Nanobody variants against a Nocardioides acyl carrier protein

The target is an acyl carrier protein from Nocardioides.

Target sequence: MTENGRERIERILVQEWSELLPEATVEPSSNIFALGAHSLMIGRIASRCRARHGIDLEFAAFFELPVIRDLARSAAERAAAS

Starting nanobody, numbered sequentially along the chain: QVQLVESGGGLVQPRGSLRLSCAASGFLADLIFVSWYRQAPGKEREMVSTILISGGIANYSDSVKGRFTISRDNAKNTVYLHMNSLKPEDTAVYYCNAHRDDYSPWGQGTQVTVSS

A model of the two together, with the target as the first chain:
Amino acid sequence: MTENGRERIERILVQEWSELLPEATVEPSSNIFALGAHSLMIGRIASRCRARHGIDLEFAAFFELPVIRDLARSAAERAAAS
Amino acid sequence: QVQLVESGGGLVQPRGSLRLSCAASGFLADLIFVSWYRQAPGKEREMVSTILISGGIANYSDSVKGRFTISRDNAKNTVYLHMNSLKPEDTAVYYCNAHRDDYSPWGQGTQVTVSS
């Protein structure tokens, strides 16, 4: 396997946020609140990650780790521990 | 529907402290999260801190992490920004911005000036 779970989740989050924010440049270093995320977007990202990619993200996790790369790292660590 | 009023700005010396308040006209508990932003002269507005109203989980930009603390008091319908170890580069108009679904009202701002 050449892509680790962190890199996979990071790519997915960038993709999903880019779809909701077509006017923004979304990068792994992006802070979603600096991009102007509102509550409905966060809920939709969490729902899409679960439905499309099998990734479970709690709503509160986006507030604990607002930078995409940090959230992806944390999510990958949680998945490996379970 | 919700109006926000910032207060507590002022002139402060370097390494000083200030507490900003963002008072909501309605129930704070009806909001999902509140953010503080700031805008210095000639610069774009930047995110400072965000707090999730349910549970009080907070985050901070790198430029203020360790120096600023955001908090909320649902009984007073107010969000606070406690600013410590202030630097001249913290000089800006500070705005609060509330979020309820896709409704995101802004306050009018409060000026913070850190002298040299």

Everything said here about structures and binding comes from computational prediction rather than measurement.

We begin with Ile57→Trp, in the nanobody's CDR2. Of the two, the starting design and this variant, the better predicted binder by far is the starting design, which remains our baseline. Ile57 rests against the target's Phe63 and Glu64. With tryptophan, the model finds no reliable placement for the nanobody, perhaps because the broad ring cannot fit where isoleucine does.

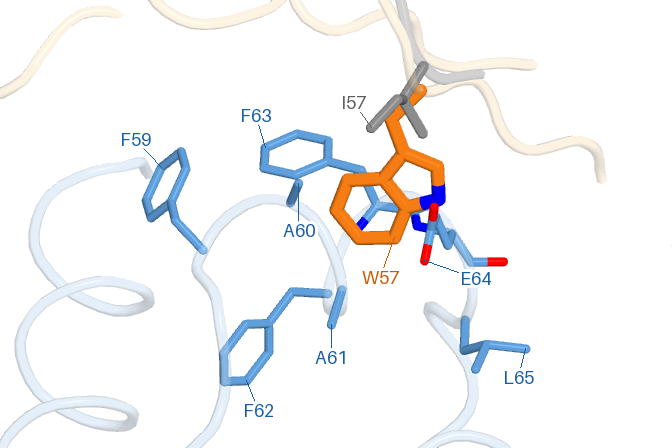
Ile57→Trp laid onto the earlier design's pose near target Phe59 through Leu65, with the old side chain gray, the new one orange and target residues blue. Only one of the repeated predictions is pictured each time, with dashes for its possible hydrogen bonds; the text counts only contacts that most of the models share.

Next is Asp101→Gly, in CDR3. Predicted binding strength is higher than for the baseline, so we carry this edit forward. Asp101 makes a backbone hydrogen bond to the target's Ser39 and lies against its Leu40. Glycine keeps the bond and gives up the leucine contact. Removing a charge from beside a greasy side chain may help, though that is only an inference.

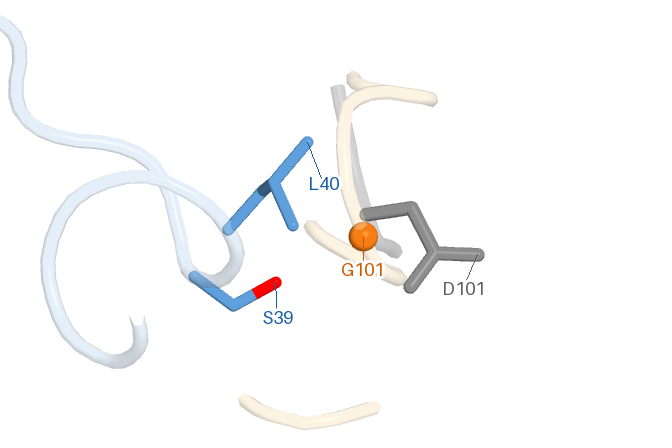
Asp101→Gly with target Ser39 and Leu40.

The binder with Ile57→His is expected to bind much less avidly than the baseline. Isoleucine's contacts with target Phe63 and Glu64 give way to an uncertain complex. Histidine is smaller than tryptophan, so the trouble may involve ring shape or polarity as well as bulk.

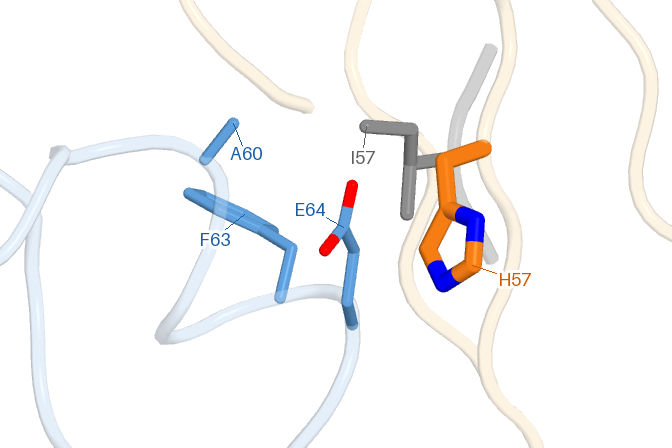
Ile57→His with target Ala60, Phe63 and Glu64.

Now take Thr50→Gln, also in CDR2. Between this variant and the baseline, the prediction strongly favors the baseline. Thr50 touches both Phe33 and Phe63 of the target, while glutamine keeps only Phe33. The losses spread: the binder's Met47 leaves target Ala34, its Ile57 leaves target Phe63, and its Asn59 leaves target Phe33. A longer, polar side chain probably disturbs the close fit around these two rings.

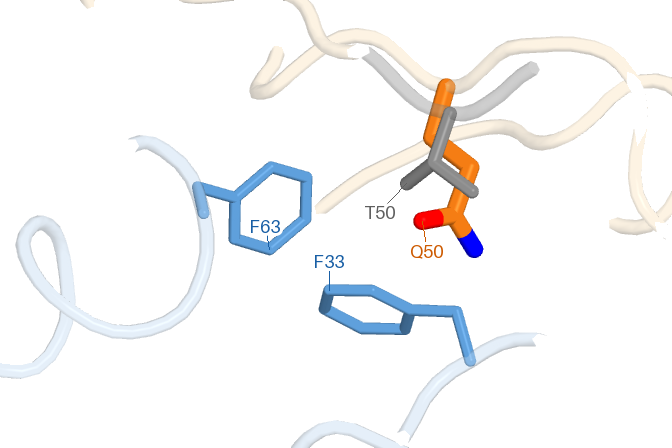
Thr50→Gln with target Phe33 and Phe63.

For Ile57→Phe, computed binding strength is far below the baseline's. No dependable pose replaces the one in which isoleucine meets target Phe63 and Glu64. Since phenylalanine is thoroughly hydrophobic, greasiness alone seems insufficient here, and the compact, branched shape probably matters.

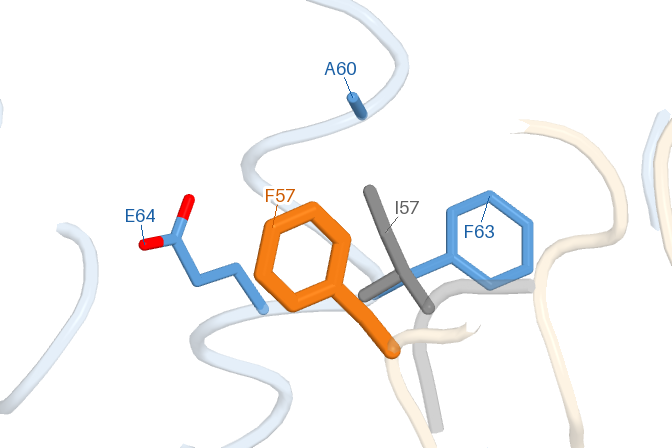
Ile57→Phe with target Ala60, Phe63 and Glu64.

With Arg100→Pro, in CDR3, the model says the binder should hold the target much less avidly than the baseline. Arg100 only grazes the target's Ser39, yet proline leaves the whole pose in doubt. Proline restricts the backbone and removes its amide hydrogen, so it may distort the loop that presents the neighboring residues to the target.

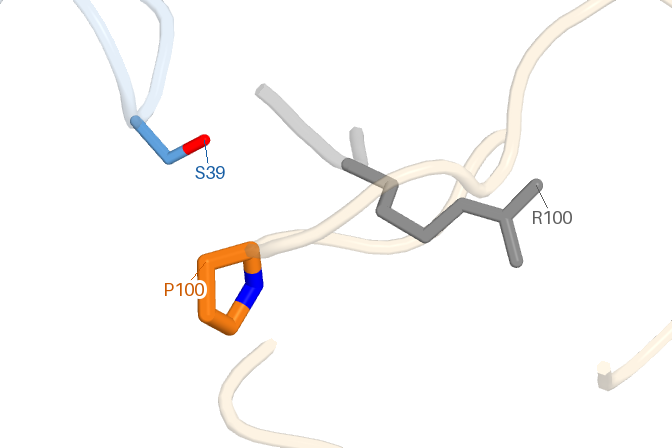
Arg100→Pro with target Ser39.

Back in CDR2, we compare Asn59→Asp with the baseline, and the baseline is much the better predicted binder. Asn59 sits against target Phe33 and Pro66 and hydrogen-bonds to the backbone of target Phe63. Aspartate yields no trustworthy complex. It is nearly the same size, but it is charged and lacks the amide's hydrogen donor, which would matter if the partner is a backbone carbonyl.

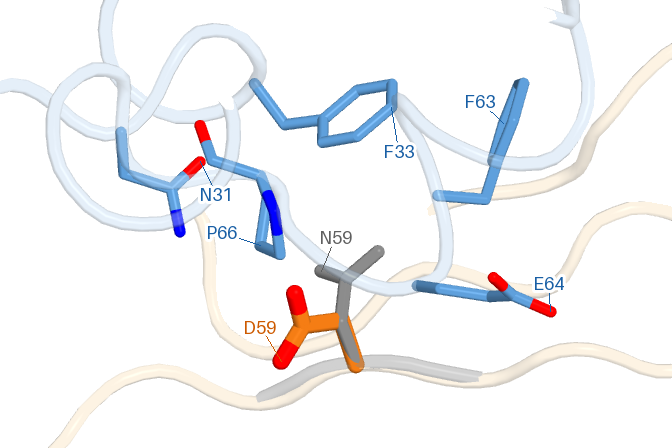
Asn59→Asp laid onto the earlier design's pose, with target Asn31, Phe33, Phe63, Glu64 and Pro66.

Predicted binding for Gly55→Arg, in the same loop, is stronger than for the baseline. This variant, which also carries Gly101, becomes the new baseline. Glycine has no consistent contact with the target, and arginine merely brushes target Ala60. So light a touch does not explain the gain.

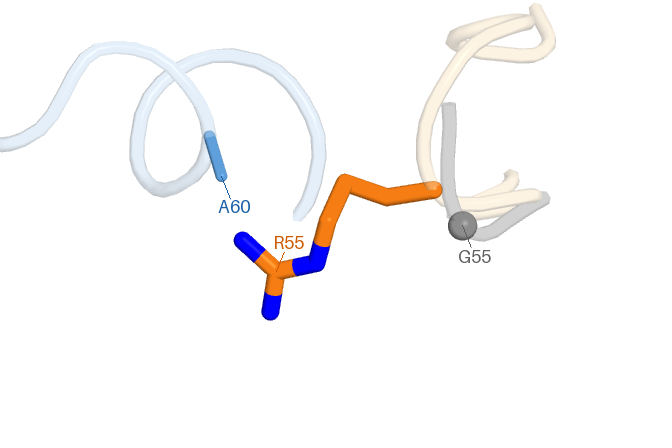
Gly55→Arg with target Ala60.

The binder with Gly101→Ala is expected to bind about as avidly as the baseline, so glycine stays. Both residues make the backbone hydrogen bond to target Ser39. An added methyl group seems neither to help nor to obstruct.

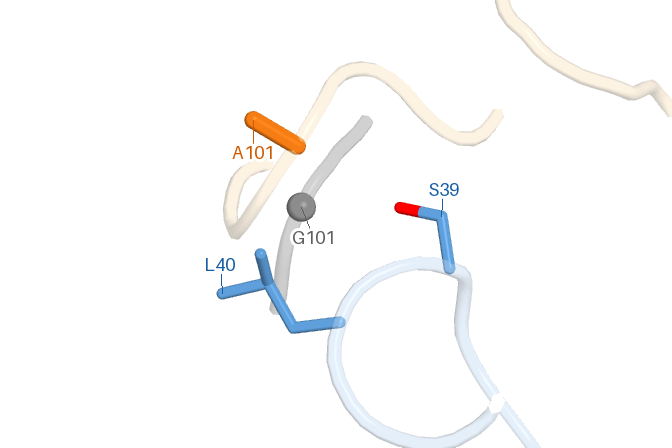
Gly101→Ala with target Ser39 and Leu40.

Then comes Asn59→Arg. Of the two designs, the baseline is predicted to bind far better. Asparagine's fit against target Phe33 and Pro66, with its bond to the Phe63 backbone, is replaced by no convincing pose. Arginine can donate hydrogen bonds, but it is long and charged. With both charges faring badly, this site appears to prefer a short, neutral amide.

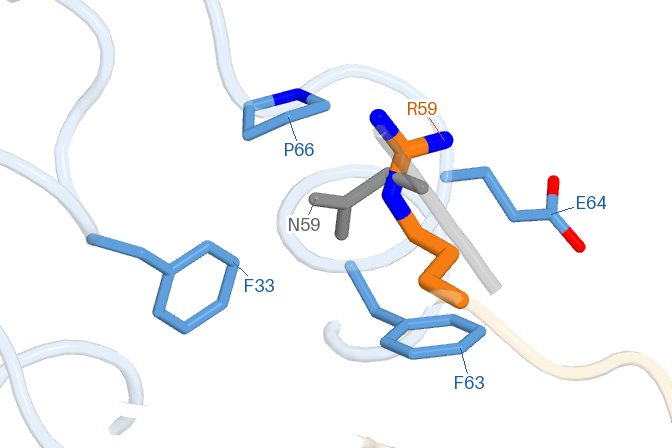
Asn59→Arg with target Phe33, Phe63, Glu64 and Pro66.

For Gly101→Asp, modelled binding strength is about level with the baseline, which we keep. The backbone bond to target Ser39 persists, and aspartate's earlier contact with Leu40 does not return. Notice that this reverses an edit that helped before, now with Arg55 present. Glycine's advantage may depend on context or be less firm than it looked, and we cannot simply blame aspartate's charge.

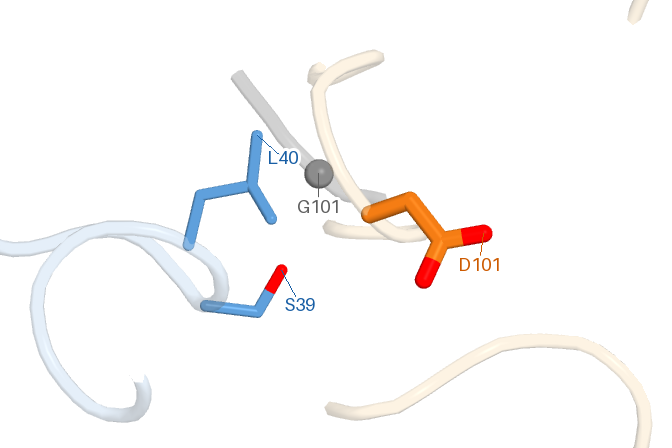
Gly101→Asp with target Ser39 and Leu40.

The Gly101→Ser variant should, by prediction, bind roughly as avidly as the baseline, and glycine again stays. Serine preserves the backbone bond to target Ser39, while its hydroxyl adds no new contact.

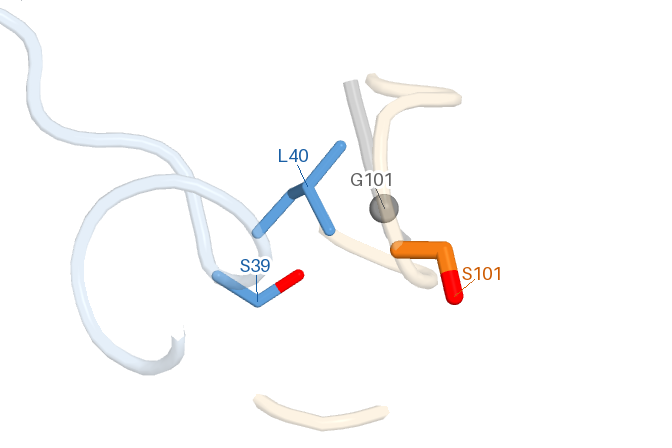
Gly101→Ser with target Ser39 and Leu40.

Between Gly101→Met and the baseline, neither is clearly the better predicted binder, so the baseline stands. Methionine loses the backbone hydrogen bond and only skims target Ser39 and Leu40. Even that bond seems dispensable, or its loss is offset, which suggests a permissive position.

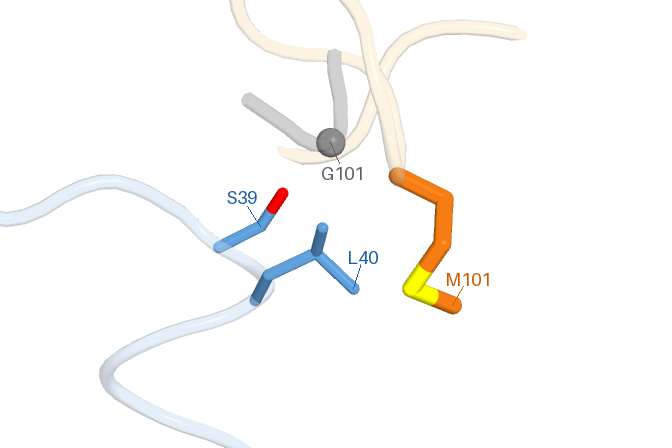
Gly101→Met with target Ser39 and Leu40.

We return to Ile57→Phe, now with Arg55 in place. Computed binding is far weaker than for the baseline. This time there is a pose to inspect: isoleucine lies against target Phe63 and Glu64, whereas phenylalanine lies against Ala60 and Glu64. The ring has lost Phe63, supporting the idea that isoleucine's shape is what suits this spot.

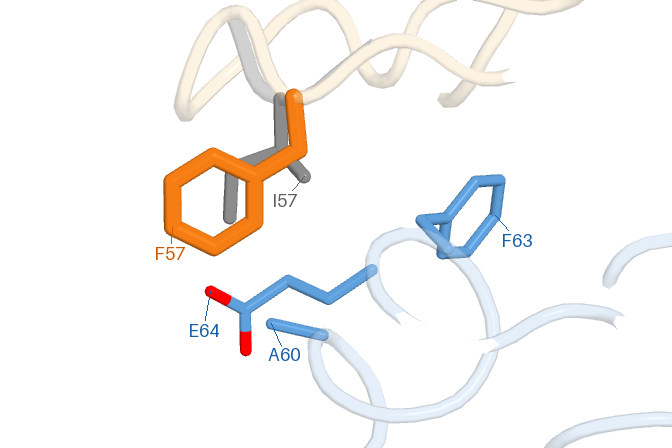
Ile57→Phe in the Arg55 design, with target Ala60, Phe63 and Glu64.

The binder with Arg55→Ile is expected to bind less avidly than the baseline, so arginine stays. Both side chains just graze target Ala60, and the contacts cannot account for the difference. A flexible, charged residue may suit this peripheral position better than either glycine or a hydrophobic branch.

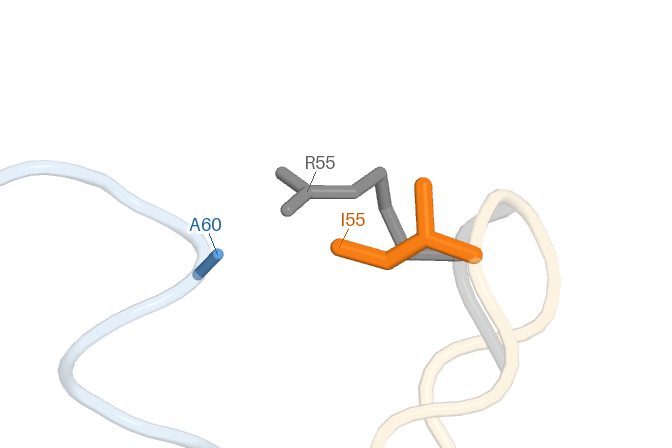
Arg55→Ile with target Ala60.

Now consider His99→Asn, in CDR3. Of the two, the variant is the better predicted binder, and it becomes the baseline. In the outgoing baseline, His99 makes only glancing contact with target Ala37 and His38. Asparagine settles against His38 and hydrogen-bonds to target Ser39, including its backbone. A small amide can both donate and accept hydrogen bonds, which plausibly suits this polar stretch better than the bulkier ring.

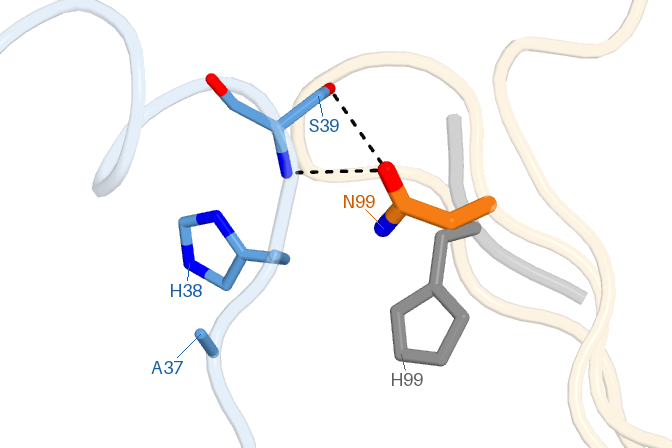
His99→Asn with target Ala37, His38 and Ser39.

For Leu52→Ile, in CDR2, predicted binding strength is far lower than for the baseline. Leu52 nestles against target Phe59, Ala60 and Phe63, and with isoleucine the model cannot place the nanobody with confidence. The two residues are isomers, so moving the branch closer to the backbone probably spoils either the fit or the loop's shape.

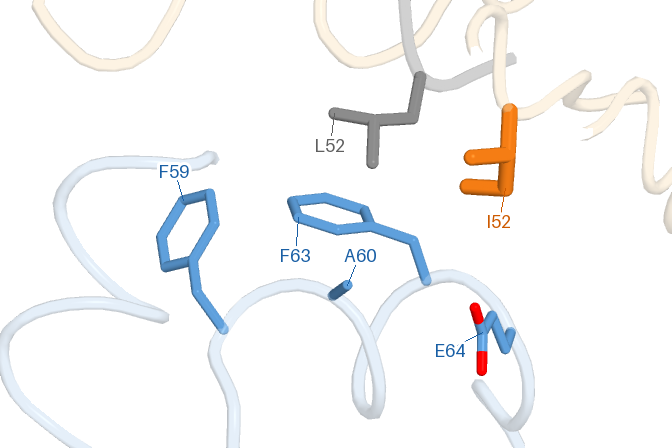
Leu52→Ile with target Phe59, Ala60, Phe63 and Glu64.

The best design overall therefore carries Gly55→Arg + His99→Asn + Asp101→Gly. It is predicted to bind far better than the starting nanobody, and its interface is modelled with confidence.

Final sequence: QVQLVESGGGLVQPRGSLRLSCAASGFLADLIFVSWYRQAPGKEREMVSTILISRGIANYSDSVKGRFTISRDNAKNTVYLHMNSLKPEDTAVYYCNANRGDYSPWGQGTQVTVSS

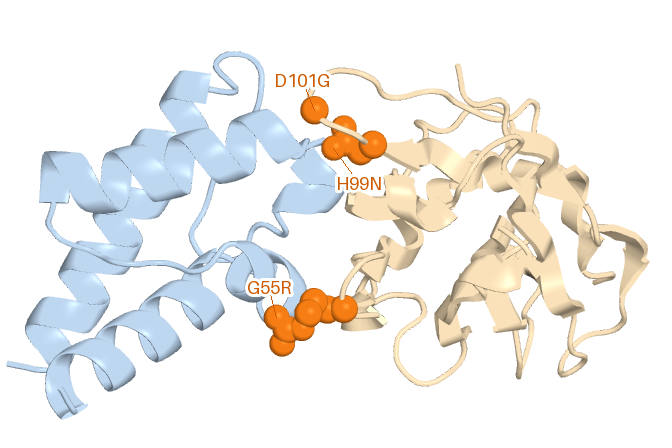
The whole final complex, with the target pale blue, the binder pale orange and side chains that differ from the start as orange spheres.

So what does this target want? The predictions favor a close fit around its aromatic patch of Phe33, Phe59 and Phe63. On the binder, that means a small threonine at 50, leucine at 52, branched isoleucine at 57, and a neutral asparagine at 59 to reach the target's Phe63 backbone. The binder's Ile32, Phe33 and Met47 add hydrophobic packing, its Tyr37 bonds to the target's Phe33 backbone, and its Asp102 lies against target Leu40, although none of these was varied.

Beside the target's His38 and Ser39, the predictions favor a small hydrogen-bonding amide at binder position 99. They also prefer arginine at 55, for reasons the contacts leave open, and accept a range of side chains at 101. They count against aromatic rings at 57, either charge at 59, glutamine at 50, proline at 100, and even the modest change from leucine to isoleucine at 52. The computed gains come from keeping the core's shapes intact and adjusting the residues around its edge.